Biochemist: The target is a VapC family toxin from a type II toxin-antitoxin system in Verrucomicrobiota: MPMILLDTCTLLWLAMEPQKLSAHASTTLDQASIVWISAISAFEIAQKHAKGKLLLPLSPREWIETAMASHQLRLLPLDLESAVAAAALPNHHADPFDRLLIATAMHHQLTLVTPDPHIHAYPNLSTTW

The starting design is a 77-residue minibinder: DEEARRAFLGQARIVAEHKLRKNRDRLGSDDEKLFREMLRAMEEFAEEFIRVNGLKDPEKLTEEVKRVFDSLIREFR

Computed backbone of the complex, before any changes:
């Protein structure tokens, strides 16, 4: 039974536009023993909301808590090892939020659920979509 | 179009879920079935709102969902 980590895009779609998930991603979410989201995604959502780049119908905190309760998601805090390791990743992807998610998935041996083909290109990372 | 409609409904749905969970103690229900029925009723309201008013104002839909929820919770307890 895989334990999985959502990227931020997958979290947004799961909560508000689940029709955008692939059939395989939806099945994987239904069968997973634990579905994690990262504190990194919480920060990204809150930051984009504060900048006016992401419209939310609730405050970021309320939105995230509601999404977690509705979909039985667990929040994984960012640890020192994952944060430092993200800087050393190969340059397949420039986005610092995604690099932190990739490092987190590697360190905690989680499968990262993401539609992004640049993330799927990382060696030693379990991904699905 | 249909994608815009689904995005609009997704916003209404998460607002309704938030209101329901915040008021779970007042509803006095361990019954997940009642929770799902109330959520469905709120989604039906949102669909009707869109049918009548179109997709012009997502903030207005959000406020009307909150107002209708507050009205409905008086009927349940």
């Amino acid at each position: 039974m895989p334990m999985i980590l959502l990227d931020t895009c997958t979290l947004l779609w799961l909560a508000m536009e689940p029709q955008k998930l692939s059939a395989h991603a939806s099945t994987t979410l239904d069968q997973a023993s634990i579905v994690w989201i990262s504190a990194i995604s919480a920060f990204e959502i809150a930051q984009k909301h504060a900048k006016g780049k992401l419209l939310l119908p609730l405050s970021p905190r309320e939105w995230i808590e509601t999404a977690m309760a509705s979909h039985q998601l667990r929040l994984l805090p960012l640890d020192l090892e994952s944060a430092v390791a993200a800087a050393a990743l190969p340059n397949h992807h420039a986005d610092p939020f995604d690099r932190l998610l990739i490092a987190t998935a590697m360190h905690h041996q989680l499968t990262l659920v993401t539609p992004d083909p640049h993330i799927h290109a990382y060696p030693n990372l379990s991904t699905t979509w | 179009d249909e994608e815009a409609r689904r995005a609009f409904l997704g916003q209404a749905r998460i607002v309704a879920e938030h209101k329901l969970r915040k008021n779970r103690d007042r509803l006095g229900s361990d019954d997940e079935k009642l929770f799902r029925e109330m959520l469905r009723a709120m989604e039906e309201f949102a669909e009707e709102f869109i049918r009548v008013n179109g997709l012009k104002d997502p903030e207005k839909l959000t406020e009307e969902v909150k107002r209708v929820f507050d009205s409905l919770i008086r009927e349940f307890r």

Where do they meet?

Structural biologist: Binder helix 1 lies across a largely nonpolar patch formed by target M16, P57, L58, W63 and T66, bordered by polar groups including target E17, K20 and S70. All structures, and all gains or losses in binding, are computed rather than measured.

Biochemist: What happens with A7→E and Q11→N in that binder helix?

Structural biologist: Predicted binding is weaker. Originally A7 rests against target E17, and Q11 against target P57. The mutant has no reliable placement, but glutamate may repel target E17, and the shorter asparagine may lack reach.

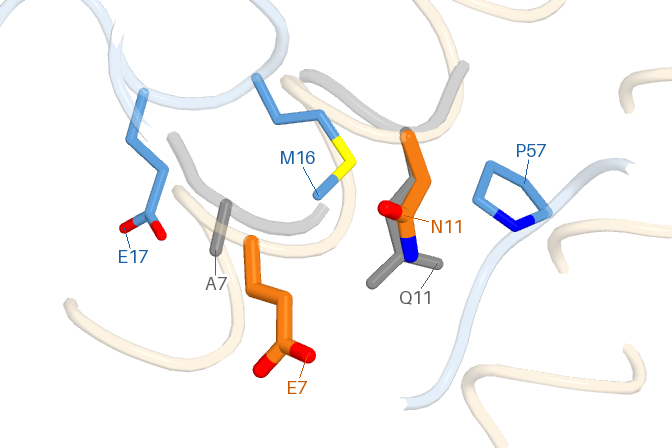
Q11→N and A7→E near target M16, E17 and P57, with old side chains gray, new ones orange and target residues blue. Only one of the repeated predictions is pictured each time, with dashes for its possible hydrogen bonds; the text goes by what most predictions agree on, which may be fewer bonds.

Biochemist: And E3→R, V15→D and R21→V?

Structural biologist: Predicted affinity falls, and the new geometry is uncertain. E3 forms a salt bridge with target K20, which arginine cannot replace. Aspartate would put charge where V15 meets target P57 and L58, while valine may miss R21's partner, target A69.

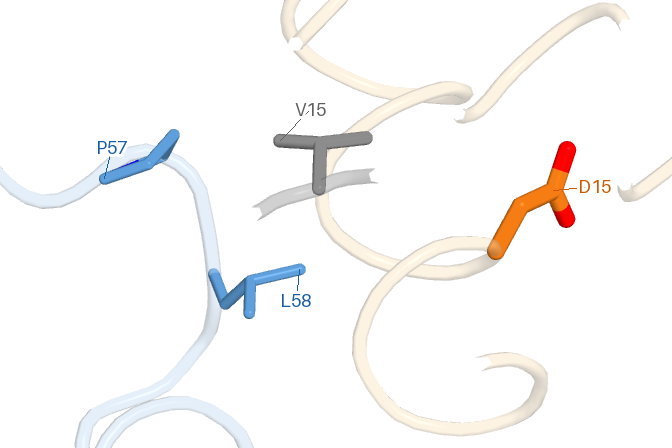
V15→D, overlaid on the earlier pose, beside target P57 and L58.

Biochemist: What about I14→K with E17→F?

Structural biologist: The pair is predicted to impair binding. I14 nestles against target M16, W63 and T66, and binder E17 hydrogen-bonds to target S70. No dependable complex emerges; burying lysine's charge is a plausible cost, though the edits aren't separated.

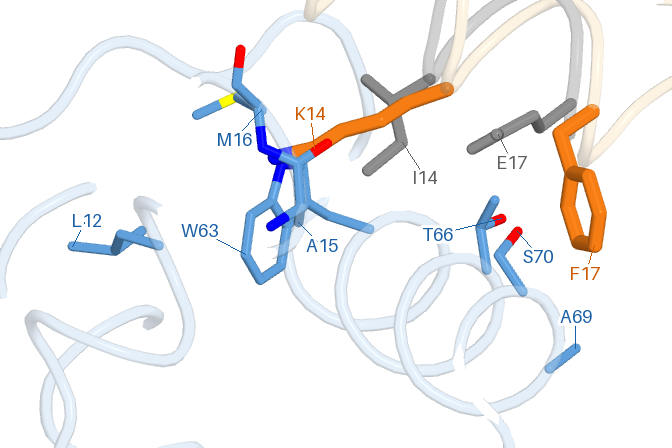
I14→K and E17→F, overlaid on the earlier pose, near target M16, W63, T66 and S70.

Biochemist: How do V15→F and I73→L fare?

Structural biologist: Predicted binding is weaker, so the starting design remains the current lead. V15 contacts target P57 and L58, whereas I73, in helix 3, has no consistent partner. Without a trustworthy mutant pose, the cause is unclear.

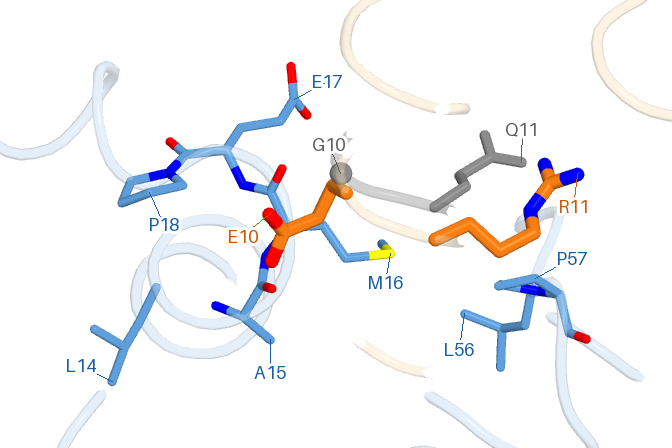
Q11→R and G10→E, overlaid on the earlier pose, near target M16, E17 and P57.

Biochemist: And R6→K, G10→E and Q11→R, which come just before that pair?

Structural biologist: Predicted affinity falls against the starting design. R6 lies against target Q19, G10 grazes target M16, and Q11 meets target P57. The mutant's placement is unresolved, but larger, charged residues at 10 and 11 could crowd the helix away.

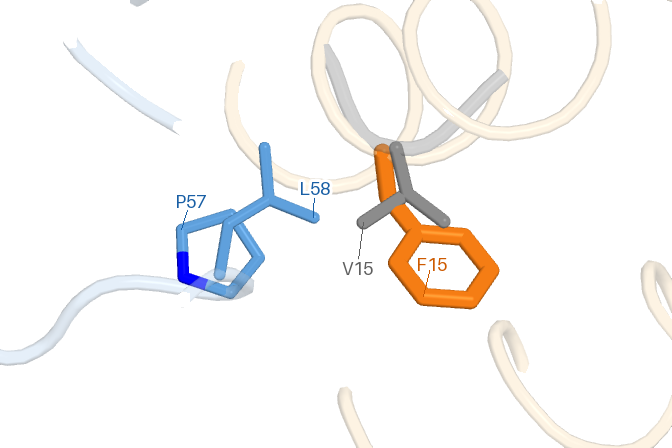
V15→F beside target P57 and L58.

Biochemist: What comes of F49→I in helix 2 and D70→L in helix 3?

Structural biologist: Predicted binding is much stronger, making this the current lead. Neither original residue holds a steady target contact; I49 now just brushes target L55, and L70 still has no partner. However, the binder shifts. Its Q11 gains packing against target M16 and hydrogen bonds to target W63 and the L55 backbone, while R6 loses its packing with target Q19, and I14 with target M16. The benefit may therefore be indirect, through how the helices settle.

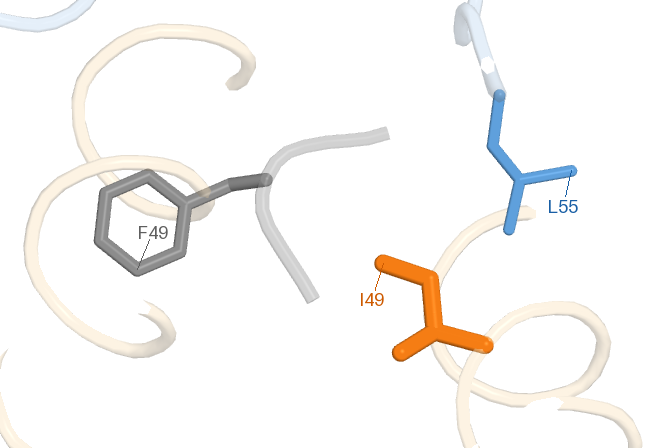
F49→I beside target L55, with the old binder overlaid on the new pose.

Biochemist: From there, what do M42→F and V52→T do?

Structural biologist: Predicted affinity rises, and both helix 2 edits carry forward. F42 rests against target P57, which methionine only grazes. T52 has less contact with target L55 than valine, but binder I49 now settles against that leucine. Aromatic rings pair well with proline, which may explain the gain.

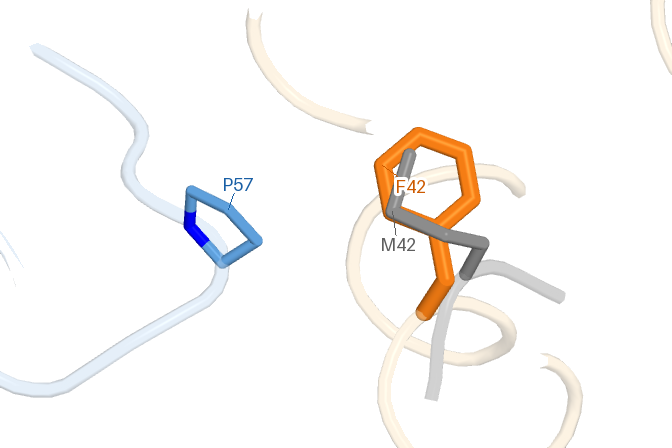
M42→F beside target P57.

Biochemist: And R21→A with E48→M?

Structural biologist: Predicted binding is far weaker. In the current lead, R21 contacts target A69 and hydrogen-bonds to target S70, while E48 lies against target L55. The mutant cannot be placed reliably. Losing arginine's reach could matter, as could losing glutamate's charge.

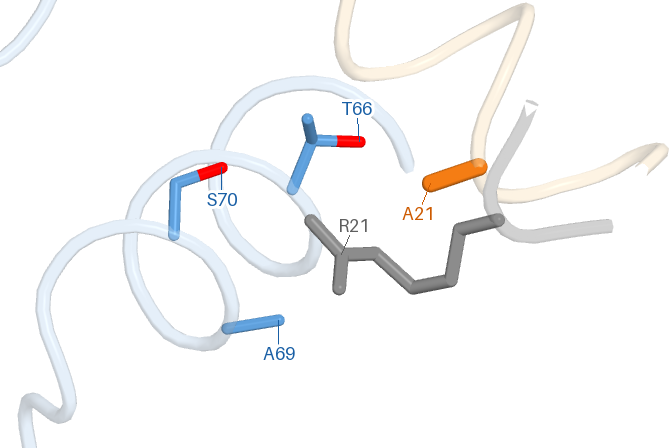
R21→A, overlaid on the earlier pose, near target T66, A69 and S70.

Biochemist: What about binder edits E17→F, D31→E and I49→Y?

Structural biologist: Together they are predicted to improve binding, and this becomes the current lead. F17 lies against target S70, which loses its hydrogen bonds from binder E17 and R21. Y49 keeps the contact with target L55, and position 31 stays uninvolved. Broader aromatic surfaces may outweigh the lost bonds. This also suggests I14→K was the liability when paired with F17 earlier, although the background differs.

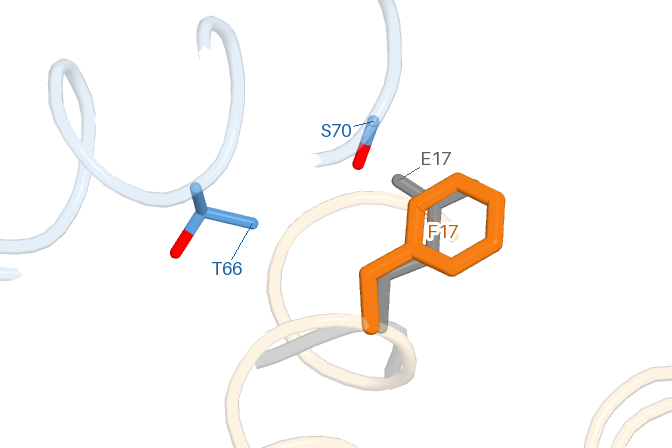
E17→F beside target T66 and S70.

Biochemist: How about Q11→N, R21→K and F45→R?

Structural biologist: Predicted affinity falls sharply, with no credible pose. Asparagine may be too short for Q11's hydrogen bonds, and lysine may not reproduce R21's fit against target A69. Arginine also replaces a helix 2 ring that covers target L55, L56 and P57, a nonpolar stretch ill suited to charge.

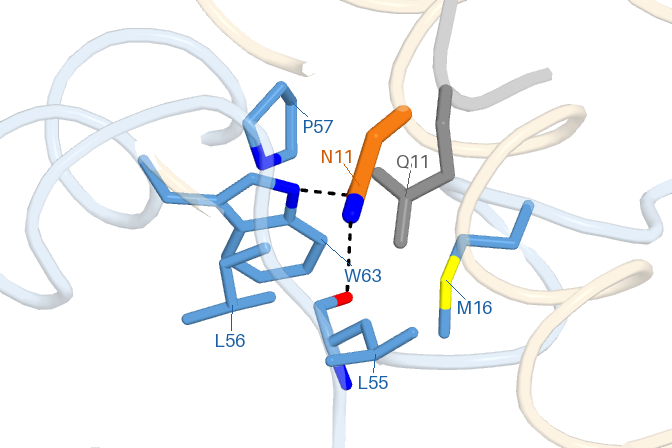
Q11→N among target M16, L55, P57 and W63.

Biochemist: And V15→W, R21→I and F45→R?

Structural biologist: Predicted binding is much weaker. The edits replace the binder's contacts with target L55 through L58 and A69, and the new arrangement is uncertain. Sharing F45→R with the previous mutant makes that edit a suspect, but both also change R21.

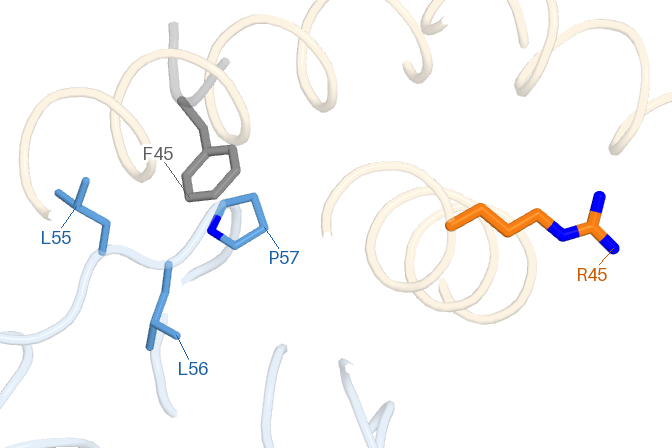
F45→R, overlaid on the earlier pose, beside target L55, L56 and P57.

Biochemist: What follows from I14→F and E48→D?

Structural biologist: They are predicted to impair binding severely. F14 retains isoleucine's contacts with target A15, W63 and T66 and adds target M16, L58 and A67. Yet binder Q11 loses its hydrogen bonds, and the shorter D48 only skims target L55. The ring may gain contact at the expense of its neighbour's polar geometry.

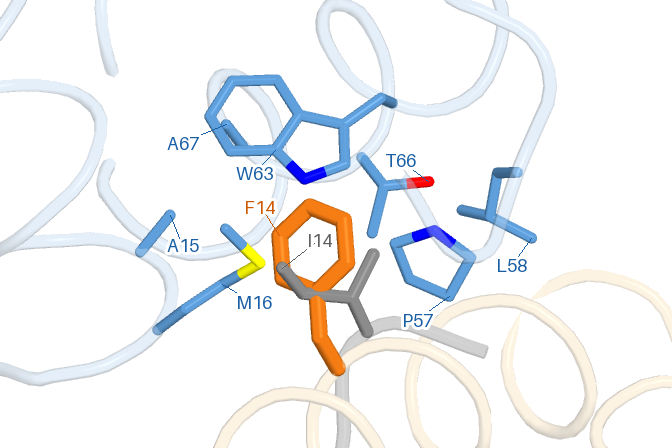
I14→F among target A15, M16, L58, W63, T66 and A67.

Biochemist: What about E3→L, V15→A and F45→W?

Structural biologist: Predicted affinity falls steeply. L3 gives up the salt bridge to target K20 and merely grazes target E17. Binder A15 loses valine's hold on target P57 and L58. W45 still covers target L55 through P57, so the other edits seem likelier causes.

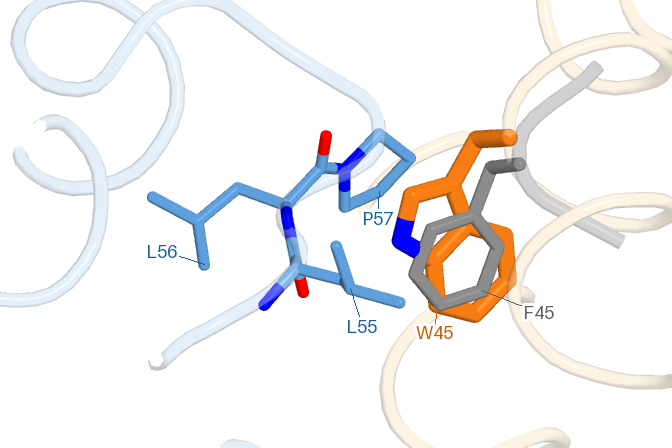
F45→W beside target L55, L56 and P57.

Biochemist: And I14→L, F17→K and S29→G?

Structural biologist: Predicted binding is weaker. L14 keeps target W63 and T66 but trades target A15 for L58. K17 only brushes target T66 and S70, and binder loop position 29 has no steady contact either way. Binder R21 gains a hydrogen bond to target T66, apparently too little to offset the altered packing.

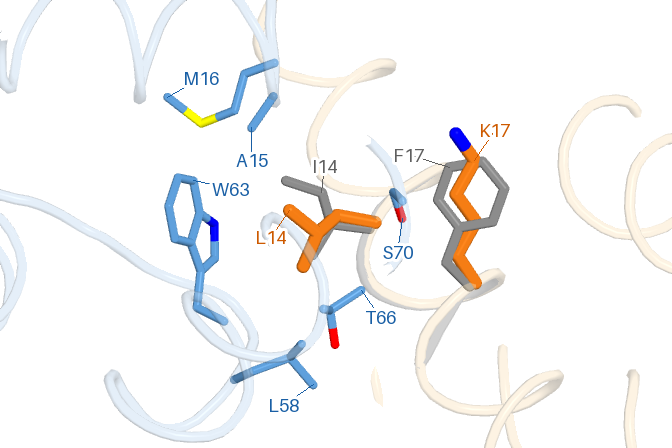
I14→L and F17→K near target A15, L58, W63, T66 and S70.

Biochemist: How do R6→Q and F42→M fare?

Structural biologist: Predicted affinity falls a long way. Q6 touches target Q19, as arginine does in the current lead. M42, however, loses target P57; binder F45 also loses target L55 and L56, and V15 loses target L58. F42 may thus support the packing along that whole loop.

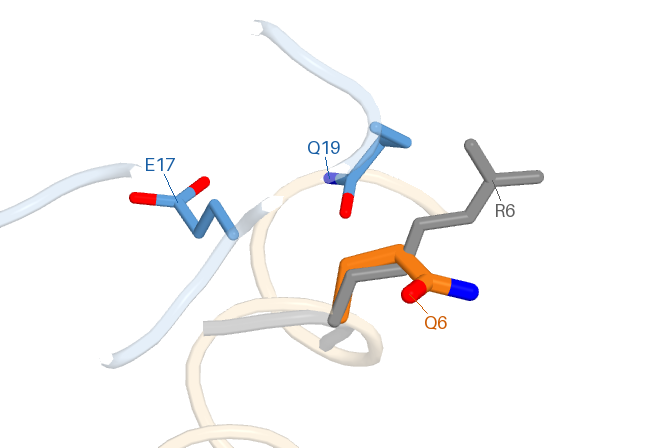
R6→Q beside target E17 and Q19.

Biochemist: And R6→A with A41→R?

Structural biologist: This pair is predicted to impair binding greatly, and no convincing pose appears. Alanine probably cannot reach R6's partner, target Q19. A41 lightly touches target P57, so a long, charged replacement might obstruct helix 2.

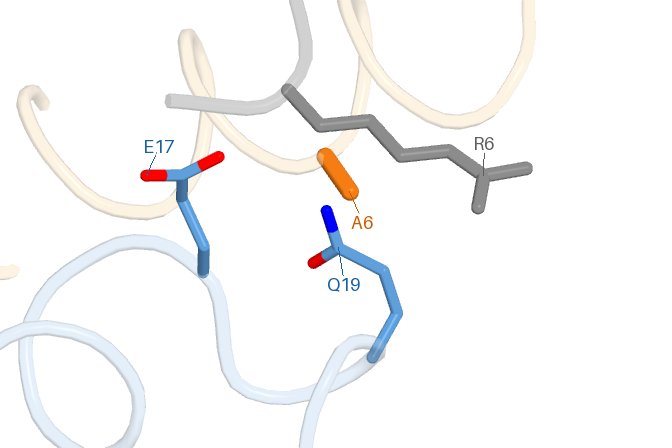
R6→A beside target E17 and Q19.

Biochemist: What do Q11→M, F17→W and F45→W give?

Structural biologist: Far weaker predicted binding, with the placement unresolved. Methionine cannot reproduce glutamine's hydrogen bonds to target W63 and the L55 backbone. The tryptophans also add bulk where the phenylalanines meet target S70 and L55 through P57, so any of these edits could contribute.

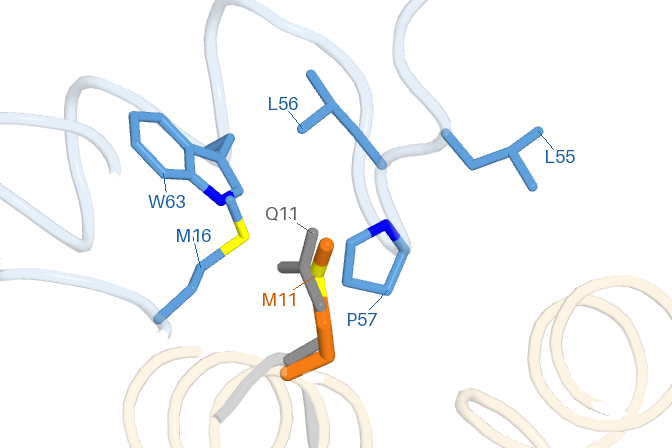
Q11→M among target M16, L55, P57 and W63.

Biochemist: How about V15→F with N53→Y?

Structural biologist: Predicted affinity rises, and this becomes the current lead. F15 keeps valine's partners, target P57 and L58. Y53 brushes target L55, where asparagine has no steady contact, and binder T52 now sits against that leucine too. V15→F appeared earlier in a mutant with weaker predicted binding, so the accompanying edit or the shifted pose may matter.

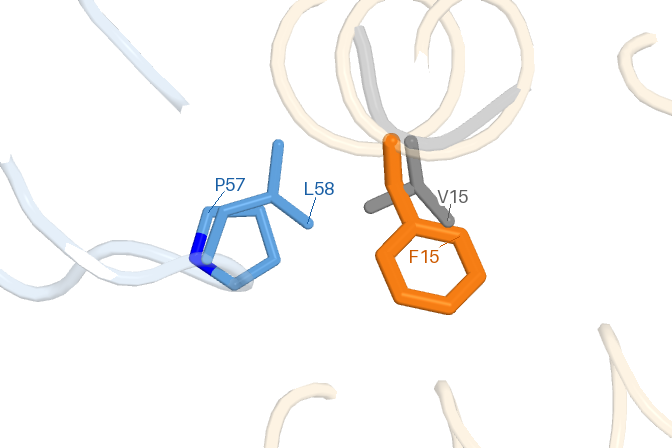
V15→F beside target P57 and L58.

Biochemist: And R6→L with H18→V?

Structural biologist: Predicted binding is much weaker. L6 rests on target Q19, which arginine now only skims. V18 keeps target L58 and T66 but loses histidine's contact with target E62 and its hydrogen bond to target T66. Binder F17 also leaves target S70. A new salt bridge from binder K22 to target E62 apparently cannot compensate.

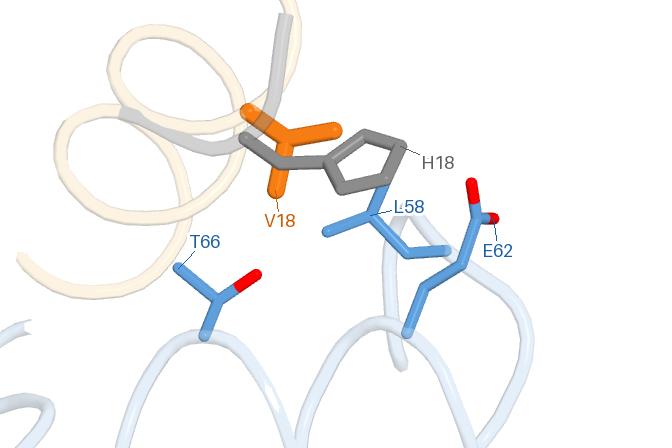
H18→V beside target L58, E62 and T66.

Biochemist: Which design is best overall?

Structural biologist: The one carrying V15→F, E17→F, D31→E, M42→F, F49→Y, V52→T, N53→Y and D70→L, with far stronger predicted binding than the start: DEEARRAFLGQARIFAFHKLRKNRDRLGSDEEKLFREMLRAFEEFAEEYIRTYGLKDPEKLTEEVKRVFLSLIREFR

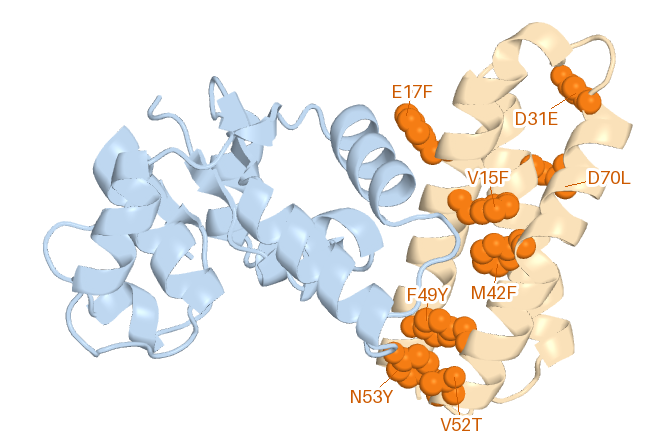
The final complex, with the target pale blue, the binder pale orange and side chains that differ from the start as orange spheres.

Biochemist: What does this target want from a binder?

Structural biologist: The predictions favor nonpolar packing around well-placed hydrogen bonds. On helix 1, that means glutamine at 11 bonding to target W63 and the L55 backbone, histidine at 18 bonding to target T66, and isoleucine at 14 between them. At the edges, binder E3 pairs with target K20, while F17 and R21 cover target A69.

Along the target's L55 to L58 loop, they favor aromatics at binder positions 15, 42, 45 and 49, with E48 and T52 also against target L55. Since the edits come in groups, individual preferences remain inferences. Still, the predictions argue against charge at 14, 15 or 45, long charged residues at 10 or 41, a bulky ring at 14, and edits that sacrifice the hydrogen bonds of Q11 or H18.